Scientist: The target is Pyrin domain containing 1 from Metatheria, possibly a single domain of it: MPGGRDLILTALDNLTEDEFKRFKSKLLTVPLRDGFNRIPRGILHDLDRLDLTDRIISYYLEDYGTELTVQVLLDIGMREEAVRLQQAA

The starting minibinder is: SEIIKILIKLFAKYKNAKQAREDNQEELKKAKEAGDEDKIDESEIKIDEAIIKMTKYKQLIKYYEKKLKAQ

Predicted complex (target, then binder):
């Protein structure tokens, strides 16, 4: 049964390269809950989809990491992907 | 008992990584207050390293806890 990690990775795998670049860019500025660290630009720049998924889980844990991924997808106009992830979670 | 010895070591490693994250969060706060961009970058990298270690050790702990239950 797919867990939160697999769901996040699937969402990122569905993005084109341009959409993935915009996802990373938005992740640098999206508001975060208190108590969580931002993934810094220098780290984020070099991450592929697999490594970014793992970093999201490491920094934000599965539940908040999924919520944050949904929010970033919405913010970059990827509504269908965001709704798909939200409903699968 | 061998699995238990492994778990004890993993909990200690997790604790040390968590302490390293906390220490570097304080260094990051000081660096931001000082406007020291090089120290900000250094502290952020060390926090990232600590978070990755915490994740690795937590995953290993879960793995060995599952193996212990299967005995």
């Amino acid at each position: 049964m797919p867990g939160g990690r697999d769901l996040i990775l699937t969402a990122l795998d569905n993005l084109t390269e341009d959409e993935f670049k915009r996802f990373k860019s938005k992740l640098l500025t999206v508001p975060l809950r208190d108590g969580f660290n931002r993934i810094p630009r220098g780290i984020l720049h070099d991450l592929d989809r697999l490594d970014l998924t793992d970093r999201i889980i490491s920094y934000y844990l599965e539940d908040y990491g999924t919520e944050l991924t949904v929010q970033v997808l919405l913010d970059i106009g990827m509504r269908e992907e965001a709704v798909r992830l939200q409903q699968a979670a | 008992s061998e699995i238990i010895k492994i778990l004890i070591k993993l909990f200690a490693k997790y604790k040390n990584a968590k302490q390293a994250r906390e220490d570097n969060q304080e260094e990051l706060k000081k660096a931001k207050e000082a406007g020291d961009e090089d120290k900000i970058d250094e502290s952020e990298i060390k926090i990232d390293e600590a978070i990755i270690k915490m994740t690795k050790y937590k995953q290993l702990i879960k793995y060995y806890e599952k193996k212990l239950k299967a005995q």

Where do they meet?

Colleague: Mostly along binder helix 2. Its D48 forms a salt bridge with target R55, hydrogen-bonds to Y59 and rests against I43 and Y59. Binder E44 lies on target P40, I51 on S58 and Y59, and I52 on R55. Binder T55 hydrogen-bonds to target S58, and Q25, from helix 1, to the target's loop residue N37. These structures and all the binding outcomes are computed, not measured.

Scientist: Could T55N, in helix 2, weaken the interaction?

Colleague: Unlikely; it is predicted to strengthen it. Threonine bonds to target S58, whereas asparagine hydrogen-bonds to the backbone of both S58 and Y59 and leans on Y59. Its amide probably has the right reach for that backbone. The binder also shifts: Q25 leaves target N37 and I51 leaves S58, while binder R21 bonds to N37, E44 bonds to the G42 backbone and Q59 meets L61. This mutant becomes the parent sequence.

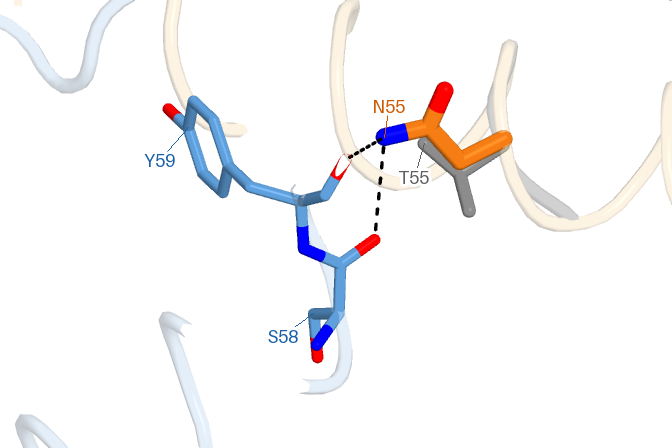
T55N beside target S58 and Y59, with the old side chain gray, the new one orange and target residues blue. The close-ups each come from a single predicted structure, whose polar contacts are dashed; some don't hold up in repeat predictions, and the text doesn't count them.

Scientist: How should the helix 2 mutant with I47L, I51Q and N55L rank against the parent sequence?

Colleague: Far below it, with no reliable bound arrangement predicted. In the parent sequence, I47 touches target P40, and I51 touches N37 and Y59. Leucine cannot make the side-chain hydrogen bonds of binder N55, and glutamine puts an amide into a nonpolar contact, but the blame cannot be divided.

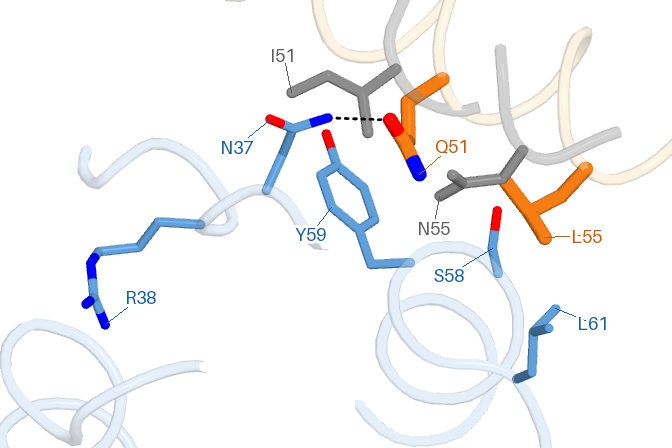
I51Q and N55L near target N37, S58 and Y59.

Scientist: Can you tell me whether I51V alone damages the interface?

Colleague: Predicted binding holds. Valine is one carbon smaller yet still reaches target N37 and Y59, so that carbon seems dispensable. With no clear gain, the parent sequence keeps isoleucine.

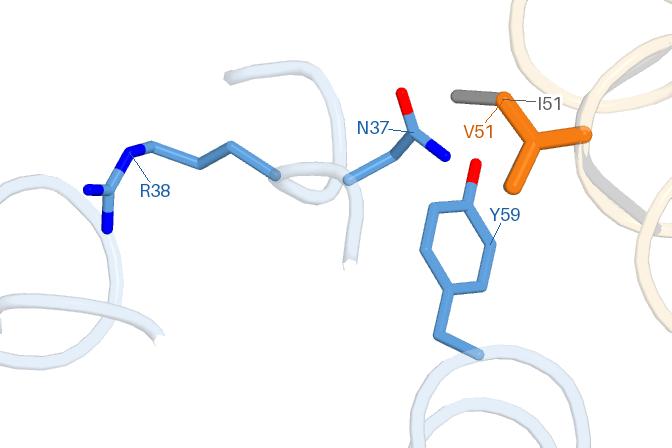
I51V near target N37, R38 and Y59.

Scientist: Does combining I51V, I52F and Q59R along helix 2 enhance binding?

Colleague: No, predicted binding falls sharply, and the binder has no trustworthy placement. Binder I52 normally sits against target R55 and Y59, and binder Q59 against L61. Since I51V is tolerated alone, suspicion falls on a bulky ring at 52, a positive charge at 59, or the combination.

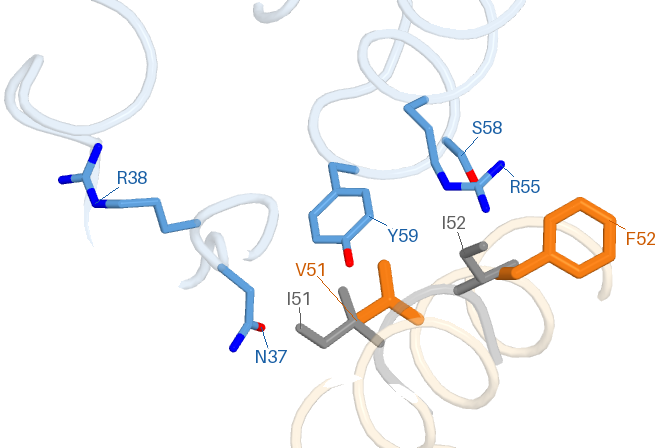
I51V and I52F near target N37, R55 and Y59.

Scientist: Could R21I in helix 1, with E44Y and N55K in helix 2, weaken the interaction?

Colleague: Yes, severely in the prediction, which leaves the docking uncertain. Each original side chain hydrogen-bonds to the target: R21 to N37, E44 to the G42 backbone, and N55 to the S58 and Y59 backbone. Tyrosine and lysine may fit those backbone sites poorly, though no mutation is isolated here.

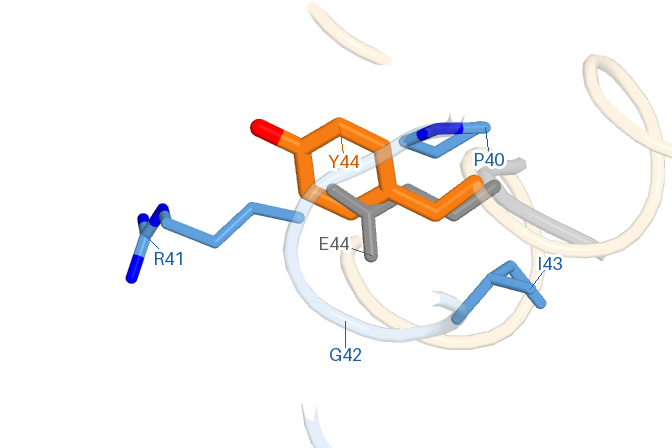
E44Y near target P40, G42 and I43.

Scientist: Where does the mutant with E44F, I51Q and N55H rank?

Colleague: Far below the parent sequence, without a convincing modelled complex. Phenylalanine cannot accept a hydrogen bond from target G42, glutamine makes the contact with Y59 more polar, and histidine presents its polar atoms differently from asparagine. Any of these could contribute.

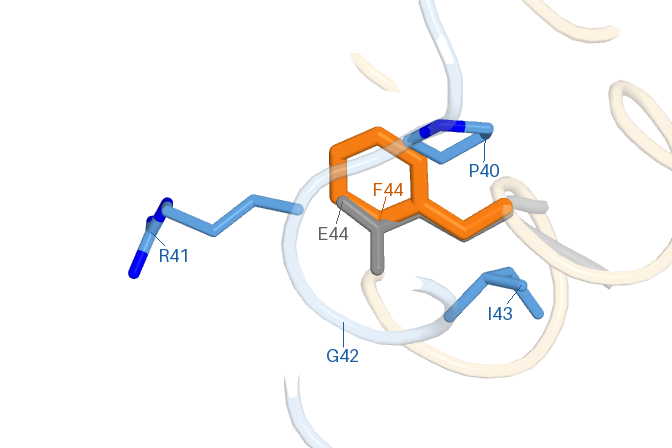
E44F near target P40, G42 and I43.

Scientist: Do E44H, D48G and Q59V, all in helix 2, damage the interface?

Colleague: Yes, binding is expected to suffer greatly, and no dependable placement emerges. The mutant gives up the carboxylates facing target G42 and R55 and shortens the side chain that reaches L61. Glycine may also loosen the helix, so several explanations remain open.

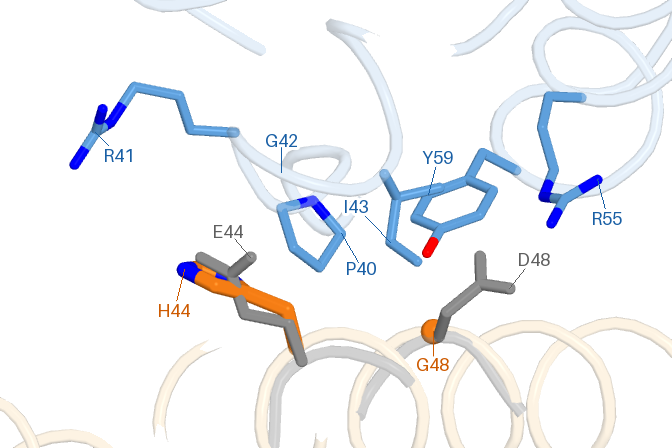
D48G and E44H near target P40, G42, R55 and Y59.

Scientist: Does I51Q by itself enhance binding?

Colleague: No, it greatly reduces predicted binding. Isoleucine rests on target N37 and Y59. Glutamine still touches Y59 and hydrogen-bonds to N37, but binder R21 now touches N37 without bonding to it. One hydrogen bond merely replaces another, and I infer that this spot prefers a branched, nonpolar side chain to an amide that must shed water.

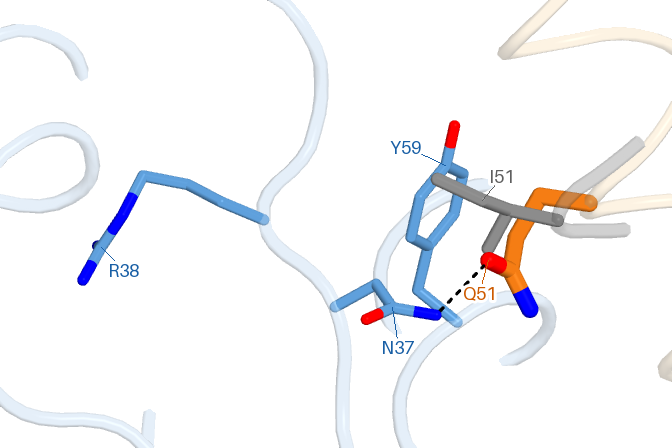
I51Q near target N37, R38 and Y59.

Scientist: Could D48L weaken the interaction?

Colleague: Yes, a large loss is predicted, with no credible docking. Leucine is branched like aspartate and could in principle lie against target I43 and Y59, but it offers neither the salt bridge to R55 nor the hydrogen bond to Y59. Those polar links probably anchor the helix.

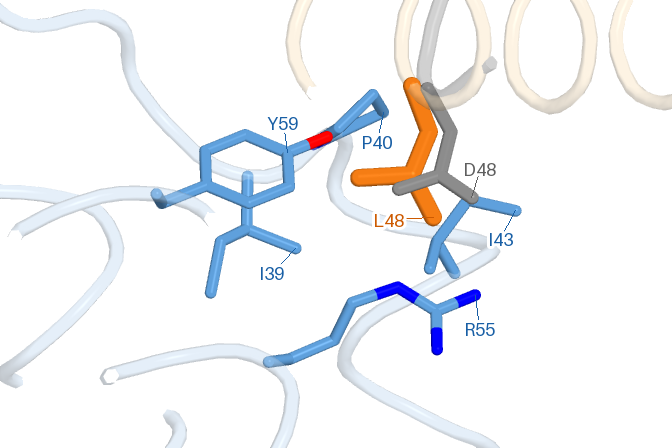
D48L near target I43, R55 and Y59.

Scientist: How does D48I compare with the parent sequence?

Colleague: It is predicted to rank far below, again with an unresolved placement. Isoleucine branches closer to the backbone than leucine and fares similarly, which points to the missing carboxylate beside target R55 and Y59 more than to one awkward shape.

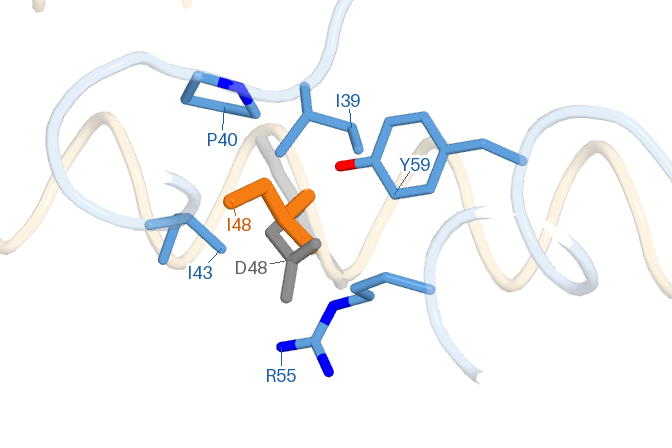
D48I near target I43, R55 and Y59.

Scientist: Would R21S, with M54Q and Q59F in helix 2, harm the interface?

Colleague: Yes, modelled binding suffers badly. Serine loses arginine's hydrogen bond to target N37, and phenylalanine fails to keep glutamine's contact with L61. Binder position 54 only grazes N37 either way. A larger hydrophobic residue evidently does not guarantee packing against leucine, although Q59F cannot be singled out as the cause.

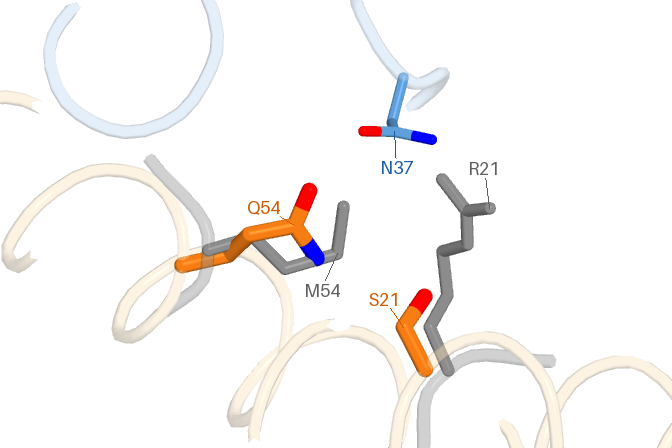
R21S and M54Q near target N37.

Scientist: Does E44L improve binding?

Colleague: No, predicted binding drops steeply, and the complex is no longer well defined. Glutamate both lies on target P40 and hydrogen-bonds to the G42 backbone. Leucine could supply only the packing, so the polar tip appears important.

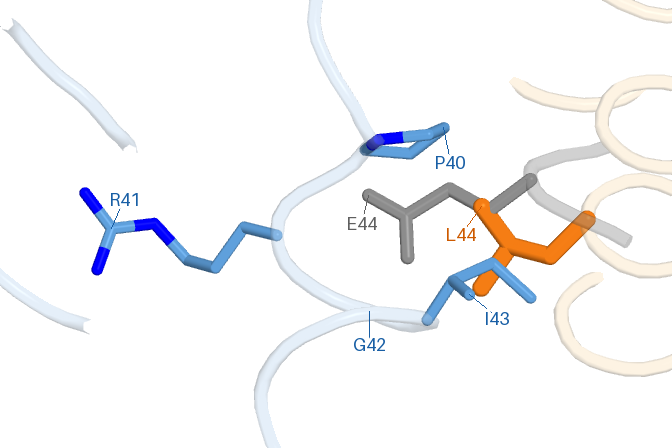
E44L near target P40, R41 and G42.

Scientist: Could R21N, D48M and I51F together weaken the interaction?

Colleague: Yes, the prediction is much weaker and gives no secure placement. Methionine removes the charge facing target R55, like the other nonpolar replacements for binder D48. That may be enough, so we learn little about shortening R21 near target N37 or adding a ring beside Y59.

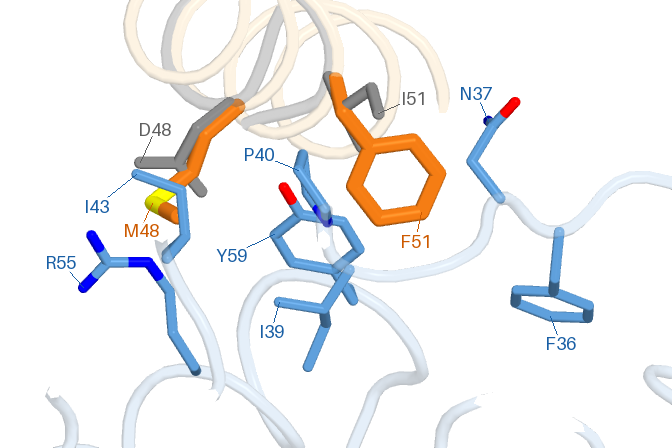
D48M and I51F near target N37, I43, R55 and Y59.

Scientist: How should R21V rank?

Colleague: About level with the parent sequence in predicted binding, and it is not adopted. Arginine hydrogen-bonds to target N37, while valine hardly reaches it. That bond apparently adds little, perhaps because holding a long, flexible side chain still has its own cost.

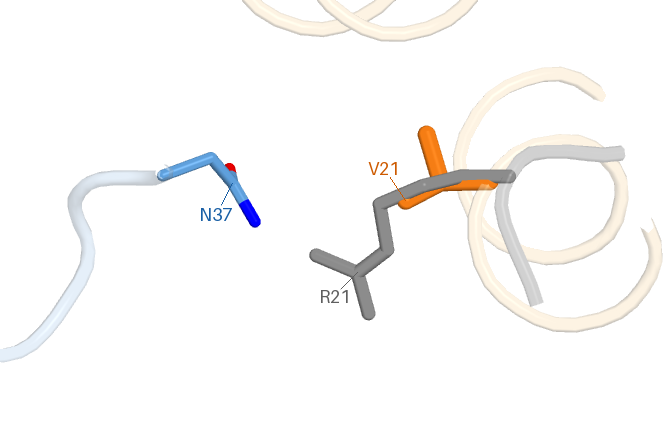
R21V near target N37.

Scientist: Can you tell me whether N55Q damages the interface?

Colleague: It does, heavily, in the prediction. Glutamine touches target S58 but loses asparagine's bonds to the S58 and Y59 backbone. The binder shifts, regaining the starting contacts of Q25 with target N37 and I51 with S58, while E44 loses its bond to G42 and Q59 leaves L61. The same amide, one carbon farther out, seems unable to support the parent sequence's arrangement.

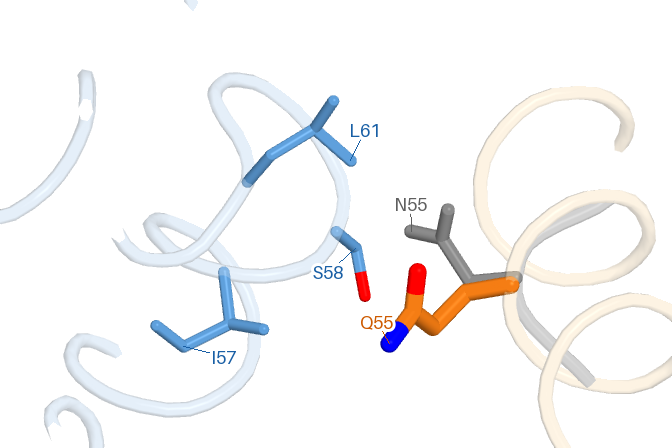
N55Q near target I57, S58 and L61.

Scientist: Does K5A in helix 1, together with R21V and I51V, enhance binding?

Colleague: Yes, predicted binding improves, and this becomes the parent sequence. The contacts do not explain why. Binder position 5 has no lasting target contact before or after, V21 only brushes N37 where arginine bonds to it, and V51 keeps isoleucine's contacts with N37 and Y59. Each valine is neutral alone, but K5A is not isolated, so credit belongs to the set.

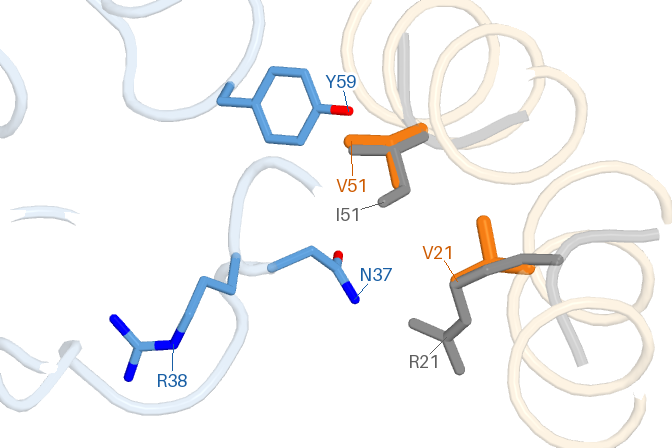
I51V and R21V near target N37, R38 and Y59.

Scientist: Could E44D, D48E and Q59I weaken that new parent sequence's interaction?

Colleague: Yes, a large loss is expected, with no reliable docking. Both acids keep their charge, but the one facing target G42 shortens and the one facing R55 and Y59 lengthens. Reach may therefore matter, although isoleucine opposite target L61 could also be responsible.

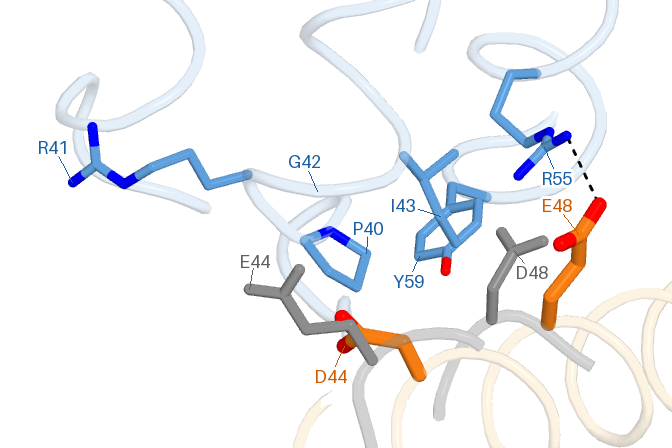
D48E and E44D near target P40, G42, R55 and Y59.

Scientist: Where does A20V, in helix 1, rank?

Colleague: Roughly level with the parent sequence in the prediction, so alanine stays. Neither residue makes a persistent target contact. Elsewhere, binder K58 gains a hydrogen bond to the target's G35 backbone, without an evident benefit.

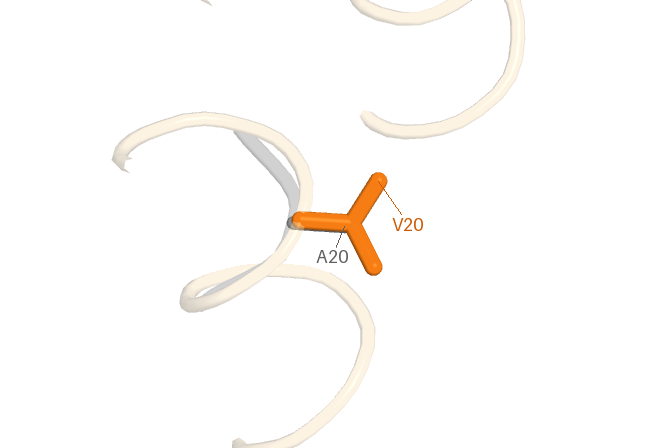
A20V, with no target residue close enough to be drawn.

Scientist: Which design is best overall?

Colleague: The one carrying K5A, R21V, I51V and T55N, which has a confidently modelled interface and is predicted to bind far better than the start: SEIIAILIKLFAKYKNAKQAVEDNQEELKKAKEAGDEDKIDESEIKIDEAVIKMNKYKQLIKYYEKKLKAQ

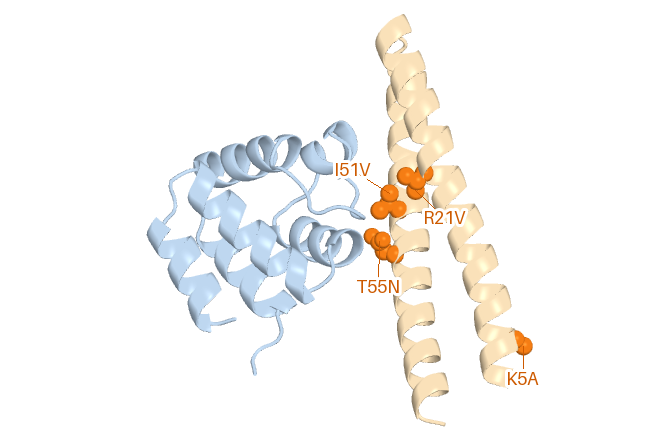
The final complex, with the target pale blue, the binder pale orange and side chains that differ from the start as orange spheres.

Scientist: What does this target want from a binder?

Colleague: The predictions favor a helix with three well-placed polar side chains: glutamate at 44 for target P40 and the G42 backbone, aspartate at 48 for R55 and Y59, and asparagine at 55 for the S58 and Y59 backbone. Between them, they favor valine or isoleucine at 51, against target N37 and Y59. Binder I47, I52 and Q59 complete the packing on target P40, R55 and L61 respectively, though none is mutated alone. Helix 1 looks more forgiving, accepting valine at 20 or 21.

They disfavor nonpolar replacements for the two acids, and glutamine at 51 or 55. Even a conservative mutation deserves caution where a side chain bonds to the target's backbone, and a new hydrogen bond need not improve predicted binding.